A glutamate stands out on the target helix that runs through this site, a charged side chain amid mostly nonpolar and small polar neighbors. The target is a DUF2231 domain-containing protein from Micrococcales, and the binder is a helical minibinder of 65 residues.

Target sequence: MTSHCQRREAPTMTTSQHVHTSTTPESLLTPPMRALENAGALDPAVTAANALSSVITGNESIRDLLRGKRLGHALHPLIIEVPMGTWMSALVLDTLGGSDGRRAARLLTGVGVLSAVPSALTGWAEYSGLQQRDKRVTVVHAGANGAAAALQAGSWFARRAGRHGLGRVLALGGMSAAGLGGYLGGHLSVSRQVGSRDAAYDDGTNGREH

Starting binder: MKTKKQKKRDKALKKFLKSHHKSQYDALYYQAKKYGLSPEQYERGKLQINLLYLLMKITFKILTN

Backbone model:
């Protein structure tokens, strides 16, 4: 007589898919970022931003173009290298270039300000697909980048007027604001996988609610 | 002909570009190790770092010639 084996289904592990399955310690900035993601006080700004983004993303072909679907990569992170690169170069010239670098620093500042327009358009195209918590981070990111562009525009006018000291101070303030914007953008890209376009990397959430 | 001052400026900007590029790669590697970046996140980071380096290098070359 063969004994029967009663097989029980193995206990199912709780499906706790943590973005952070590693044992990596929390950074000093994780608590402030969690507070920002949970800040309901930002929701009026999110509501205003939703309206703006819906205008930009109303046409599917334009939306897909601005989101970089034809490239296989999000377009916004690539375009922002123009303003960031030109503004960094202007600061390097301010520090190292002396009076010989002043015209170049002004021109670089201006190119960065002008290139911020397509950077903003591509950024708003990405916005409409985000979860509420990521939208809250994004409006602060947009505010920081807007402040950066305004300070760099002020720097350009100061440099044009020959007030090169004021131009440098405004550019330093602009780069500080852009640093904050860059950190927030990096959080969205790295921690939340916002903007992933390659199907091999798509986990189905891509910064969207299920 | 570039002056002695202009040559010193150009050398300093080139050194800065190389140093910054290396620092960005070191930071990307650190982030990948610390947070376990996906292959796409890592390749995107490299693309951003190299694009920034190239744009700054080209811009500097145009503005100093």
């Amino acid at each position: 007589m063969t004994s029967h084996c009663q097989r029980r289904e193995a206990p199912t592990m709780t499906t706790s898919q943590h973005v952070h399955t590693s044992t990596t310690p929390e950074s000093l900035l994780t608590p402030p970022m969690r507070a920002l993601e949970n800040a309901g006080a930002l929701d009026p700004a999110v509501t205003a931003a939703n309206a703006l983004s819906s205008v930009i993303t109303g046409n599917e072909s334009i939306r897909d173009l601005l989101r970089g679907k034809r490239l296989g990569h999000a377009l916004h992170p690539l375009i922002i290298e123009v303003p960031m690169g030109t503004w960094m170069s202007a600061l390097v010239l301010d520090t190292l270039g002396g009076s010989d670098g002043r015209r170049a620093a002004r021109l670089l500042t201006g190119v960065g300000v002008l290139s911020a327009v397509p950077s903003a358009l591509t950024g708003w195209a990405e916005y409409s697909g985000l979860q509420q918590r990521d939208k809250r981070v994004t409006v602060v990111h947009a505010g920081a980048n807007g402040a950066a562009a305004a300070l760099q525009a002020g720097s350009w006018f100061a440099r044009r007027a020959g007030r090169h000291g004021l131009g440098r101070v405004l550019a330093l303030g602009g780069m500080s604001a852009a640093g904050l914007g860059g950190y927030l953008g990096g959080h969205l890209s790295v921690s939340r996988q916002v903007g992933s376009r390659d199907a091999a990397y798509d986990d189905g959430t891509n910064g969207r609610e299920h | 002909m570039k002056t002695k001052k202009q040559k010193k400026r150009d050398k300093a900007l080139k050194k800065f570009l190389k140093s910054h590029h290396k620092s960005q790669y070191d930071a990307l590697y650190y982030q990948a190790k610390k947070y376990g970046l996906s292959p796409e996140q890592y390749e995107r980071g490299k693309l951003q770092i190299n694009l920034l380096y190239l744009l700054m290098k080209i811009t500097f070359k145009i503005l100093t010639n």

Every structure and binding effect here was computed, and none was measured.

At the start, the binder's first helix lay against target V92, L93 and L96. Its second helix made hydrogen bonds around target S189 and S196 at one end, then ran past target L78 and G85 to L108. Below, residues belong to the binder unless marked as the target's.

The first trial was R44→S, in the second helix, where the arginine hydrogen-bonded to target S189. When it was modeled, the complex was about as stable as before, so the start remained the running best. The serine made no lasting contact and the binder shifted, which suggests that the arginine's hydrogen bond was dispensable.

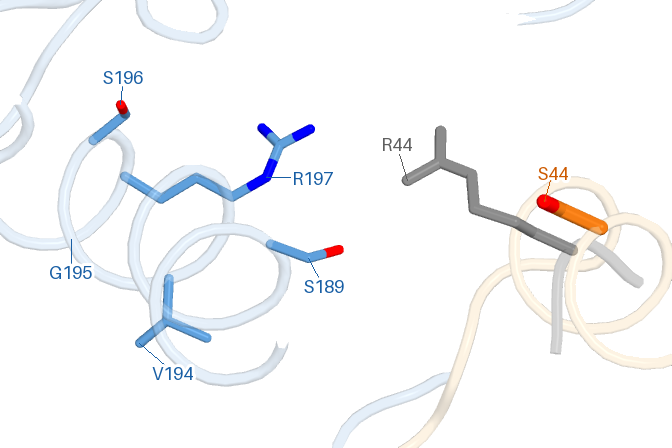
R44→S, with the old side chain in gray, the new one in orange, and target S189 and V194 through R197 in blue. Only one of the repeated predictions is pictured each time, with dashes for its possible hydrogen bonds; the description keeps to bonds found in a majority of the models.

E40→D shortened a glutamate near the start of that helix, which hydrogen-bonded to target S196 and leaned on target Y201. This variant was predicted to bind less avidly than the running best. It could not be placed reliably on the target, but since the charge was unchanged, lost reach is a plausible cause.

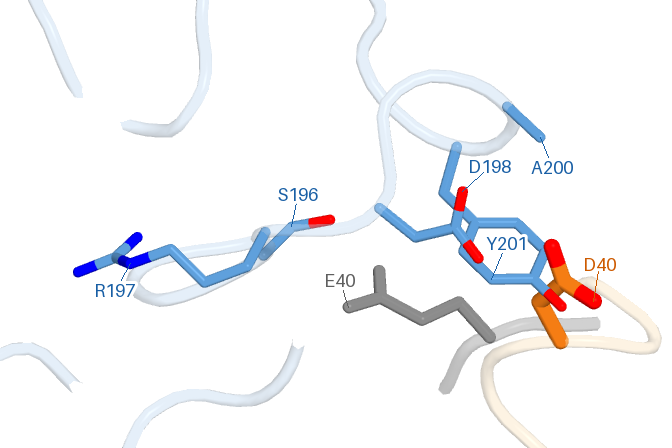
E40→D laid onto the earlier design's pose, near target S196, R197, D198 and Y201.

L52→F enlarged a second-helix leucine that only grazed target E81, M84 and G85. Modeling suggested that the binder lost affinity. No dependable binding mode emerged; perhaps a rigid ring needed more room than was available so close to the target helix.

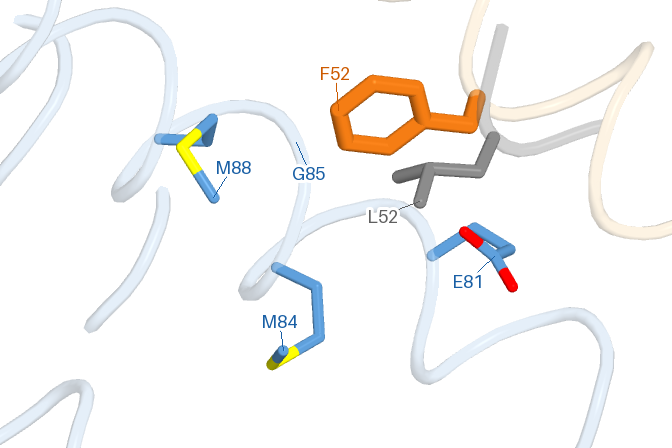
L52→F beside target E81, M84, G85 and M88.

E40→R reversed the charge of the residue that met target S196 and Y201. Its computed effect was to impair binding. The binder's placement became uncertain, and together with the aspartate result this suggests that the spot suits glutamate's combination of length and hydrogen-bond acceptors.

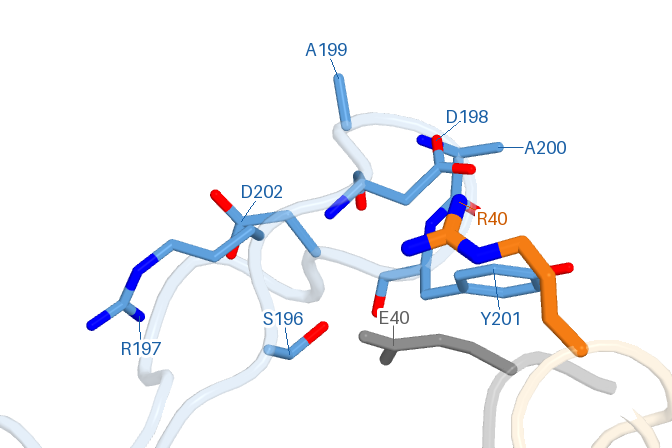
E40→R laid onto the earlier design's pose, near target S196 through D202.

T59→N changed a threonine late in the second helix that rested against target L108. If tested, it should come out far ahead of the running best, according to the prediction, and it was carried forward. The binder shifted, and the asparagine hydrogen-bonded to target S89 while still touching target L108. Its amide probably reached a hydroxyl that the shorter, branched threonine could not, pairing polar groups in otherwise greasy surroundings.

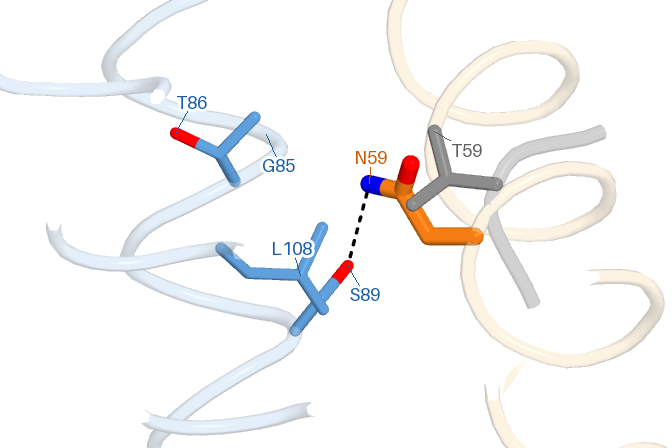
T59→N with target G85, T86, S89 and L108.

In the new running best, R44 lay against target P77, and the next trial was R44→W. The modeled complex was destabilized. Tryptophan reached target H73 and L78, but the binder moved: L55 gained contact with target G85, while Q48 and L51 lost target E81, including a hydrogen bond from Q48. Fitting the bulky ring may have cost more than it returned.

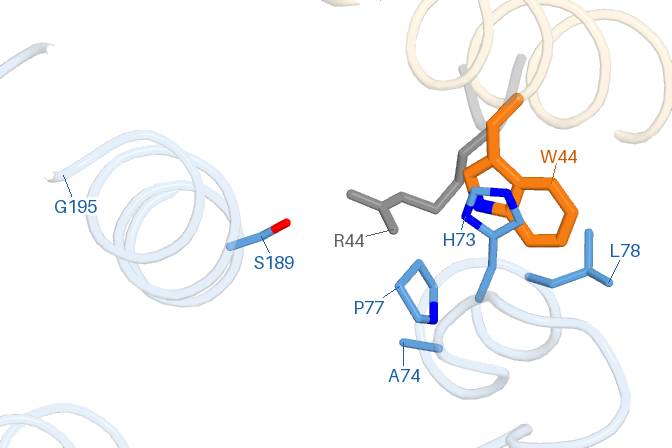
R44→W among target H73, A74, P77 and L78.

F16→Y added a hydroxyl to the first-helix ring that sat on target V92. This binder was expected to bind far less avidly than the running best. With no trustworthy structure for it, the reason is a guess, but the hydroxyl may have been crowded or left without a partner on a nonpolar patch.

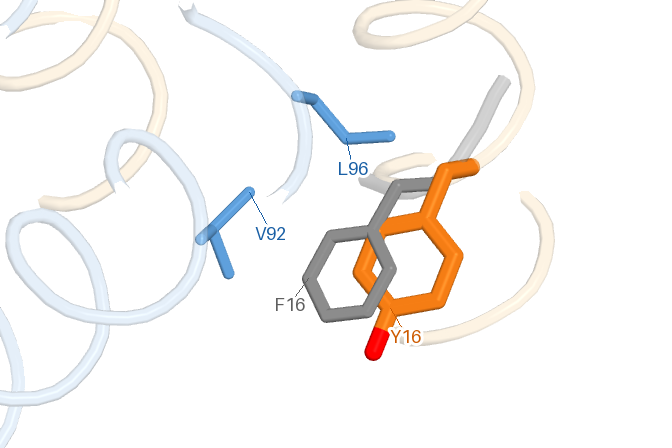
F16→Y laid onto the earlier design's pose, beside target V92 and L96.

M56→E replaced a second-helix methionine that covered target G85 and M88. Modeling suggested a large loss of affinity, and no convincing bound arrangement was found. Glycine leaves a shallow hollow on a helix that methionine can fill, whereas a carboxylate would likely shed its water there with nothing to compensate.

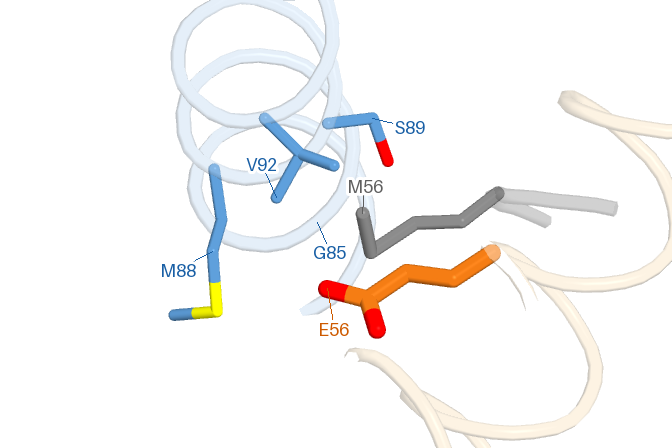
M56→E facing target G85, M88, S89 and V92.

R44→M again changed the arginine lying against target P77. It improved predicted binding and joined N59 in the running best. Methionine kept the contact with target P77 and added target H73 and L78. A flexible, uncharged chain seems to fit this patch, where serine offered too little and tryptophan was probably too bulky.

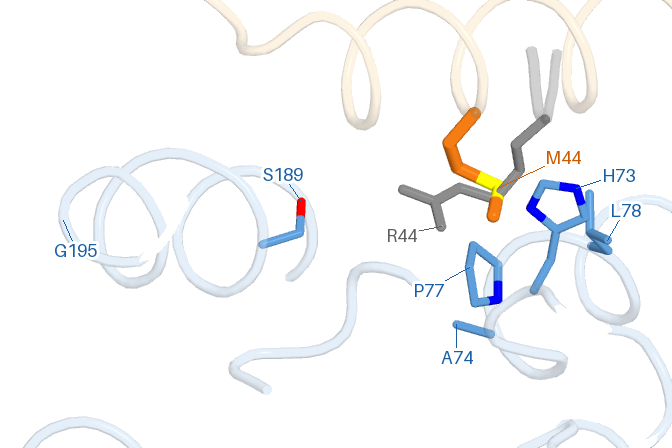
R44→M among target H73, A74, P77 and L78.

One turn along, L47→K put a charge where leucine touched target H73. The prediction placed it level with the running best, so it was not kept. Lysine only brushed target H73 and L78. As the binder shifted, Q48 lost its hydrogen bond to target E81 and L63 traded target L93 for L108, apparently at little net cost.

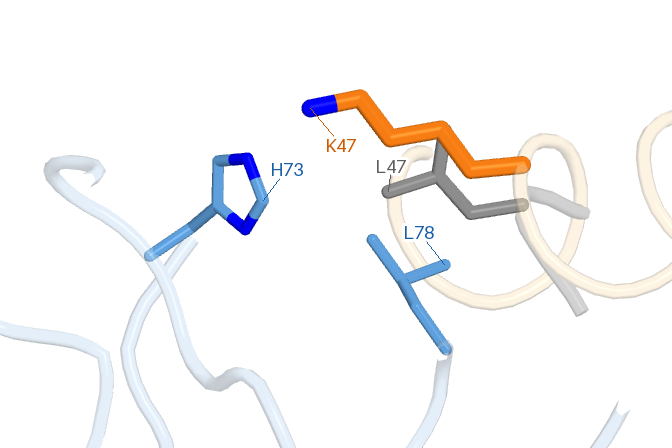
L47→K next to target H73 and L78.

L52→N made a polar residue of the leucine that skimmed target E81, M84 and G85. When it was modeled, the stability of the complex was essentially unaffected, and leucine stayed. Asparagine hydrogen-bonded to target E81, but Q48 gave up its own bond to that glutamate and A12 came away from target L96. The gain and losses may simply have canceled.

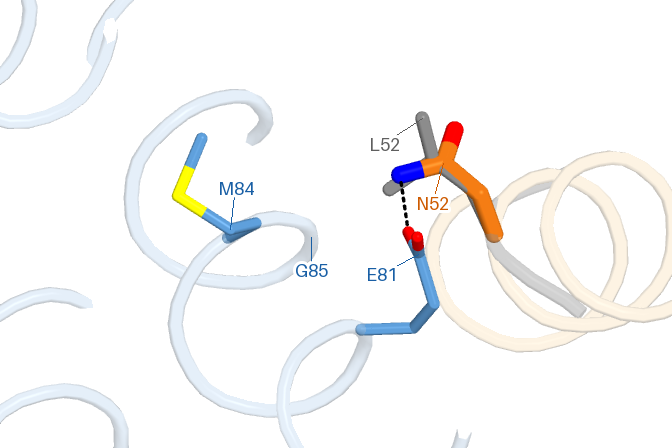
L52→N with target E81, M84 and G85.

L63→A trimmed a leucine near the binder's C-terminus that touched target L93. The variant was predicted to bind more avidly than the running best and took its place. Alanine still touched target L93, and A12 lost contact with target L96, so the contacts do not explain the gain.

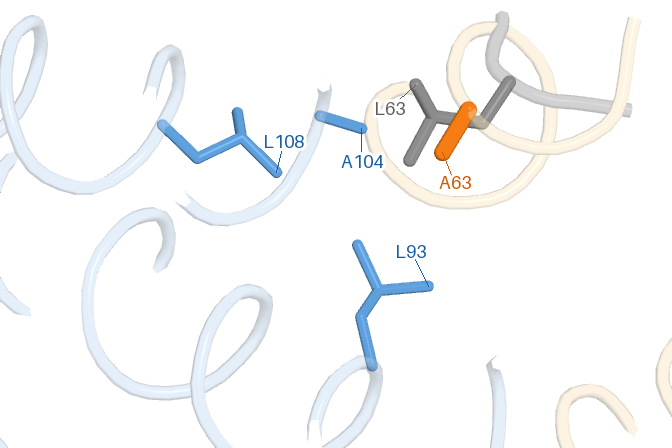
L63→A near target L93, A104 and L108.

F60→P replaced a second-helix ring nestled against target S89, V92 and L93. Modeling suggested that the binder lost a great deal of affinity, and it no longer docked in a well-defined way. Proline both removes a broad nonpolar surface and disrupts helical hydrogen bonding, and either could have been responsible.

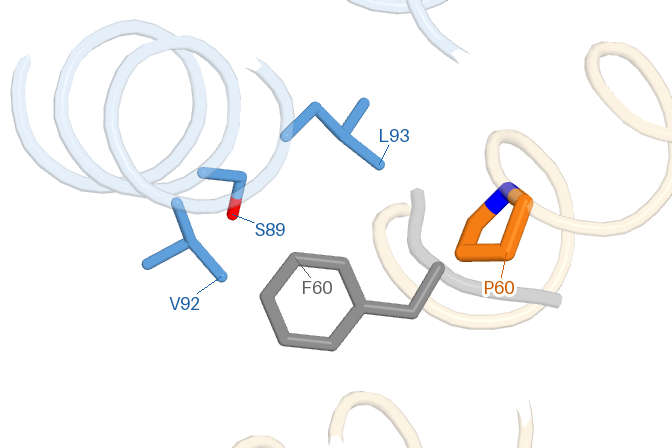
F60→P against target S89, V92 and L93.

Q48→K changed a mid-helix glutamine that hydrogen-bonded to target E81 and to the backbone of target P77. It hardly moved computed binding, and glutamine was retained. Lysine kept the backbone bond and formed a salt bridge with target E81, while L55 moved from target E81 to G85 and E40 lost target Y201. The salt bridge probably added little because it replaced an existing polar interaction.

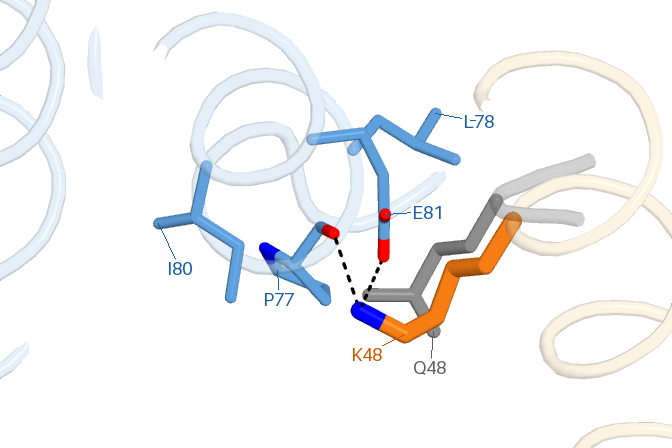
Q48→K with target P77, L78, I80 and E81.

L47→D placed an acid where leucine met target H73. If tested, it would be expected to finish level with the running best, which stayed unchanged. Aspartate scarcely reached target L78, and the shifted binder lost the contacts of L37 with target V190, E40 with target Y201, and Q41 with the backbone of target S189. Since either charge was tolerated, position 47 seems to contribute little.

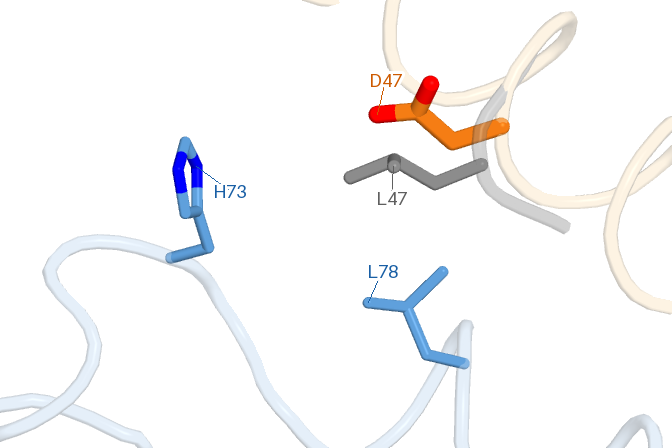
L47→D next to target H73 and L78.

F16→H swapped the ring on target V92 for a smaller, more polar one. The modeled complex was destabilized, although histidine touched both target V92 and L96, and L52 picked up target M88. The contacts alone do not account for that, but the tyrosine and histidine results both fit a preference for a fully nonpolar ring.

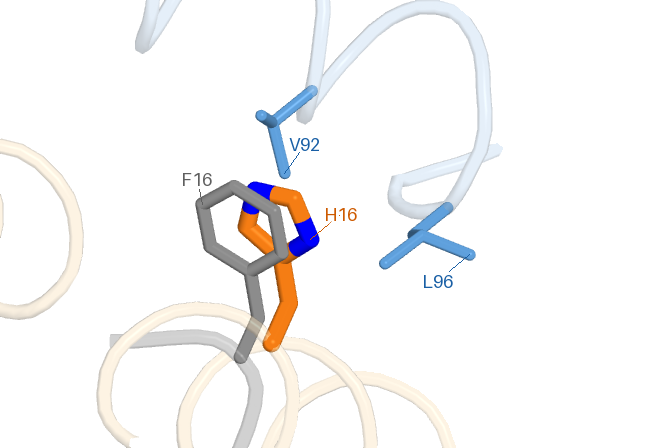
F16→H beside target V92 and L96.

The best design overall carried T59→N, R44→M and L63→A. It was predicted to bind far better than the start, with a confidently modeled interface.

Final binder: MKTKKQKKRDKALKKFLKSHHKSQYDALYYQAKKYGLSPEQYEMGKLQINLLYLLMKINFKIATN

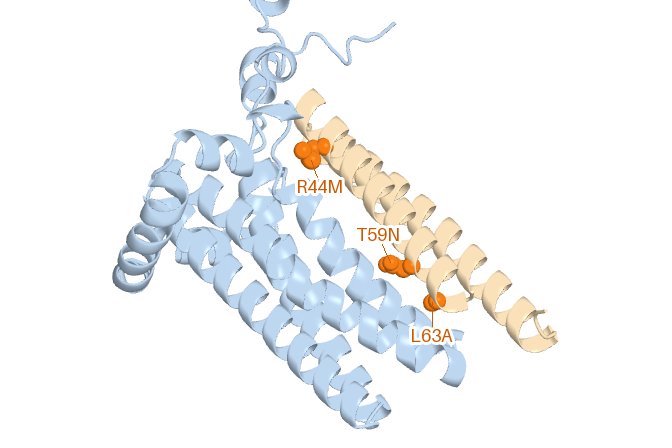
The whole final complex, with the target in pale blue, the binder in pale orange, and M44, N59 and A63 as orange spheres.

For this target, the predictions favor a nonpolar binding face with a few well-placed polar groups. Asparagine at 59, paired with target S89, gave the largest predicted gain. Around it they favor phenylalanine at 16 and 60 against the target's V92 and L93 patch, methionine at 56 over target G85 and M88, and a small alanine at 63. Toward the other end, they favor a flexible nonpolar chain at 44 for target H73, P77 and L78, a long hydrogen-bond donor at 48 for target P77 and E81, and glutamate at 40 for target S196.

Position 47 tolerated either charge, and 52 accepted leucine or asparagine. The predictions argue against aromatic bulk at 44 or 52, polar rings at 16, an acid at 56, proline at 60, and a shorter or positively charged side chain at 40.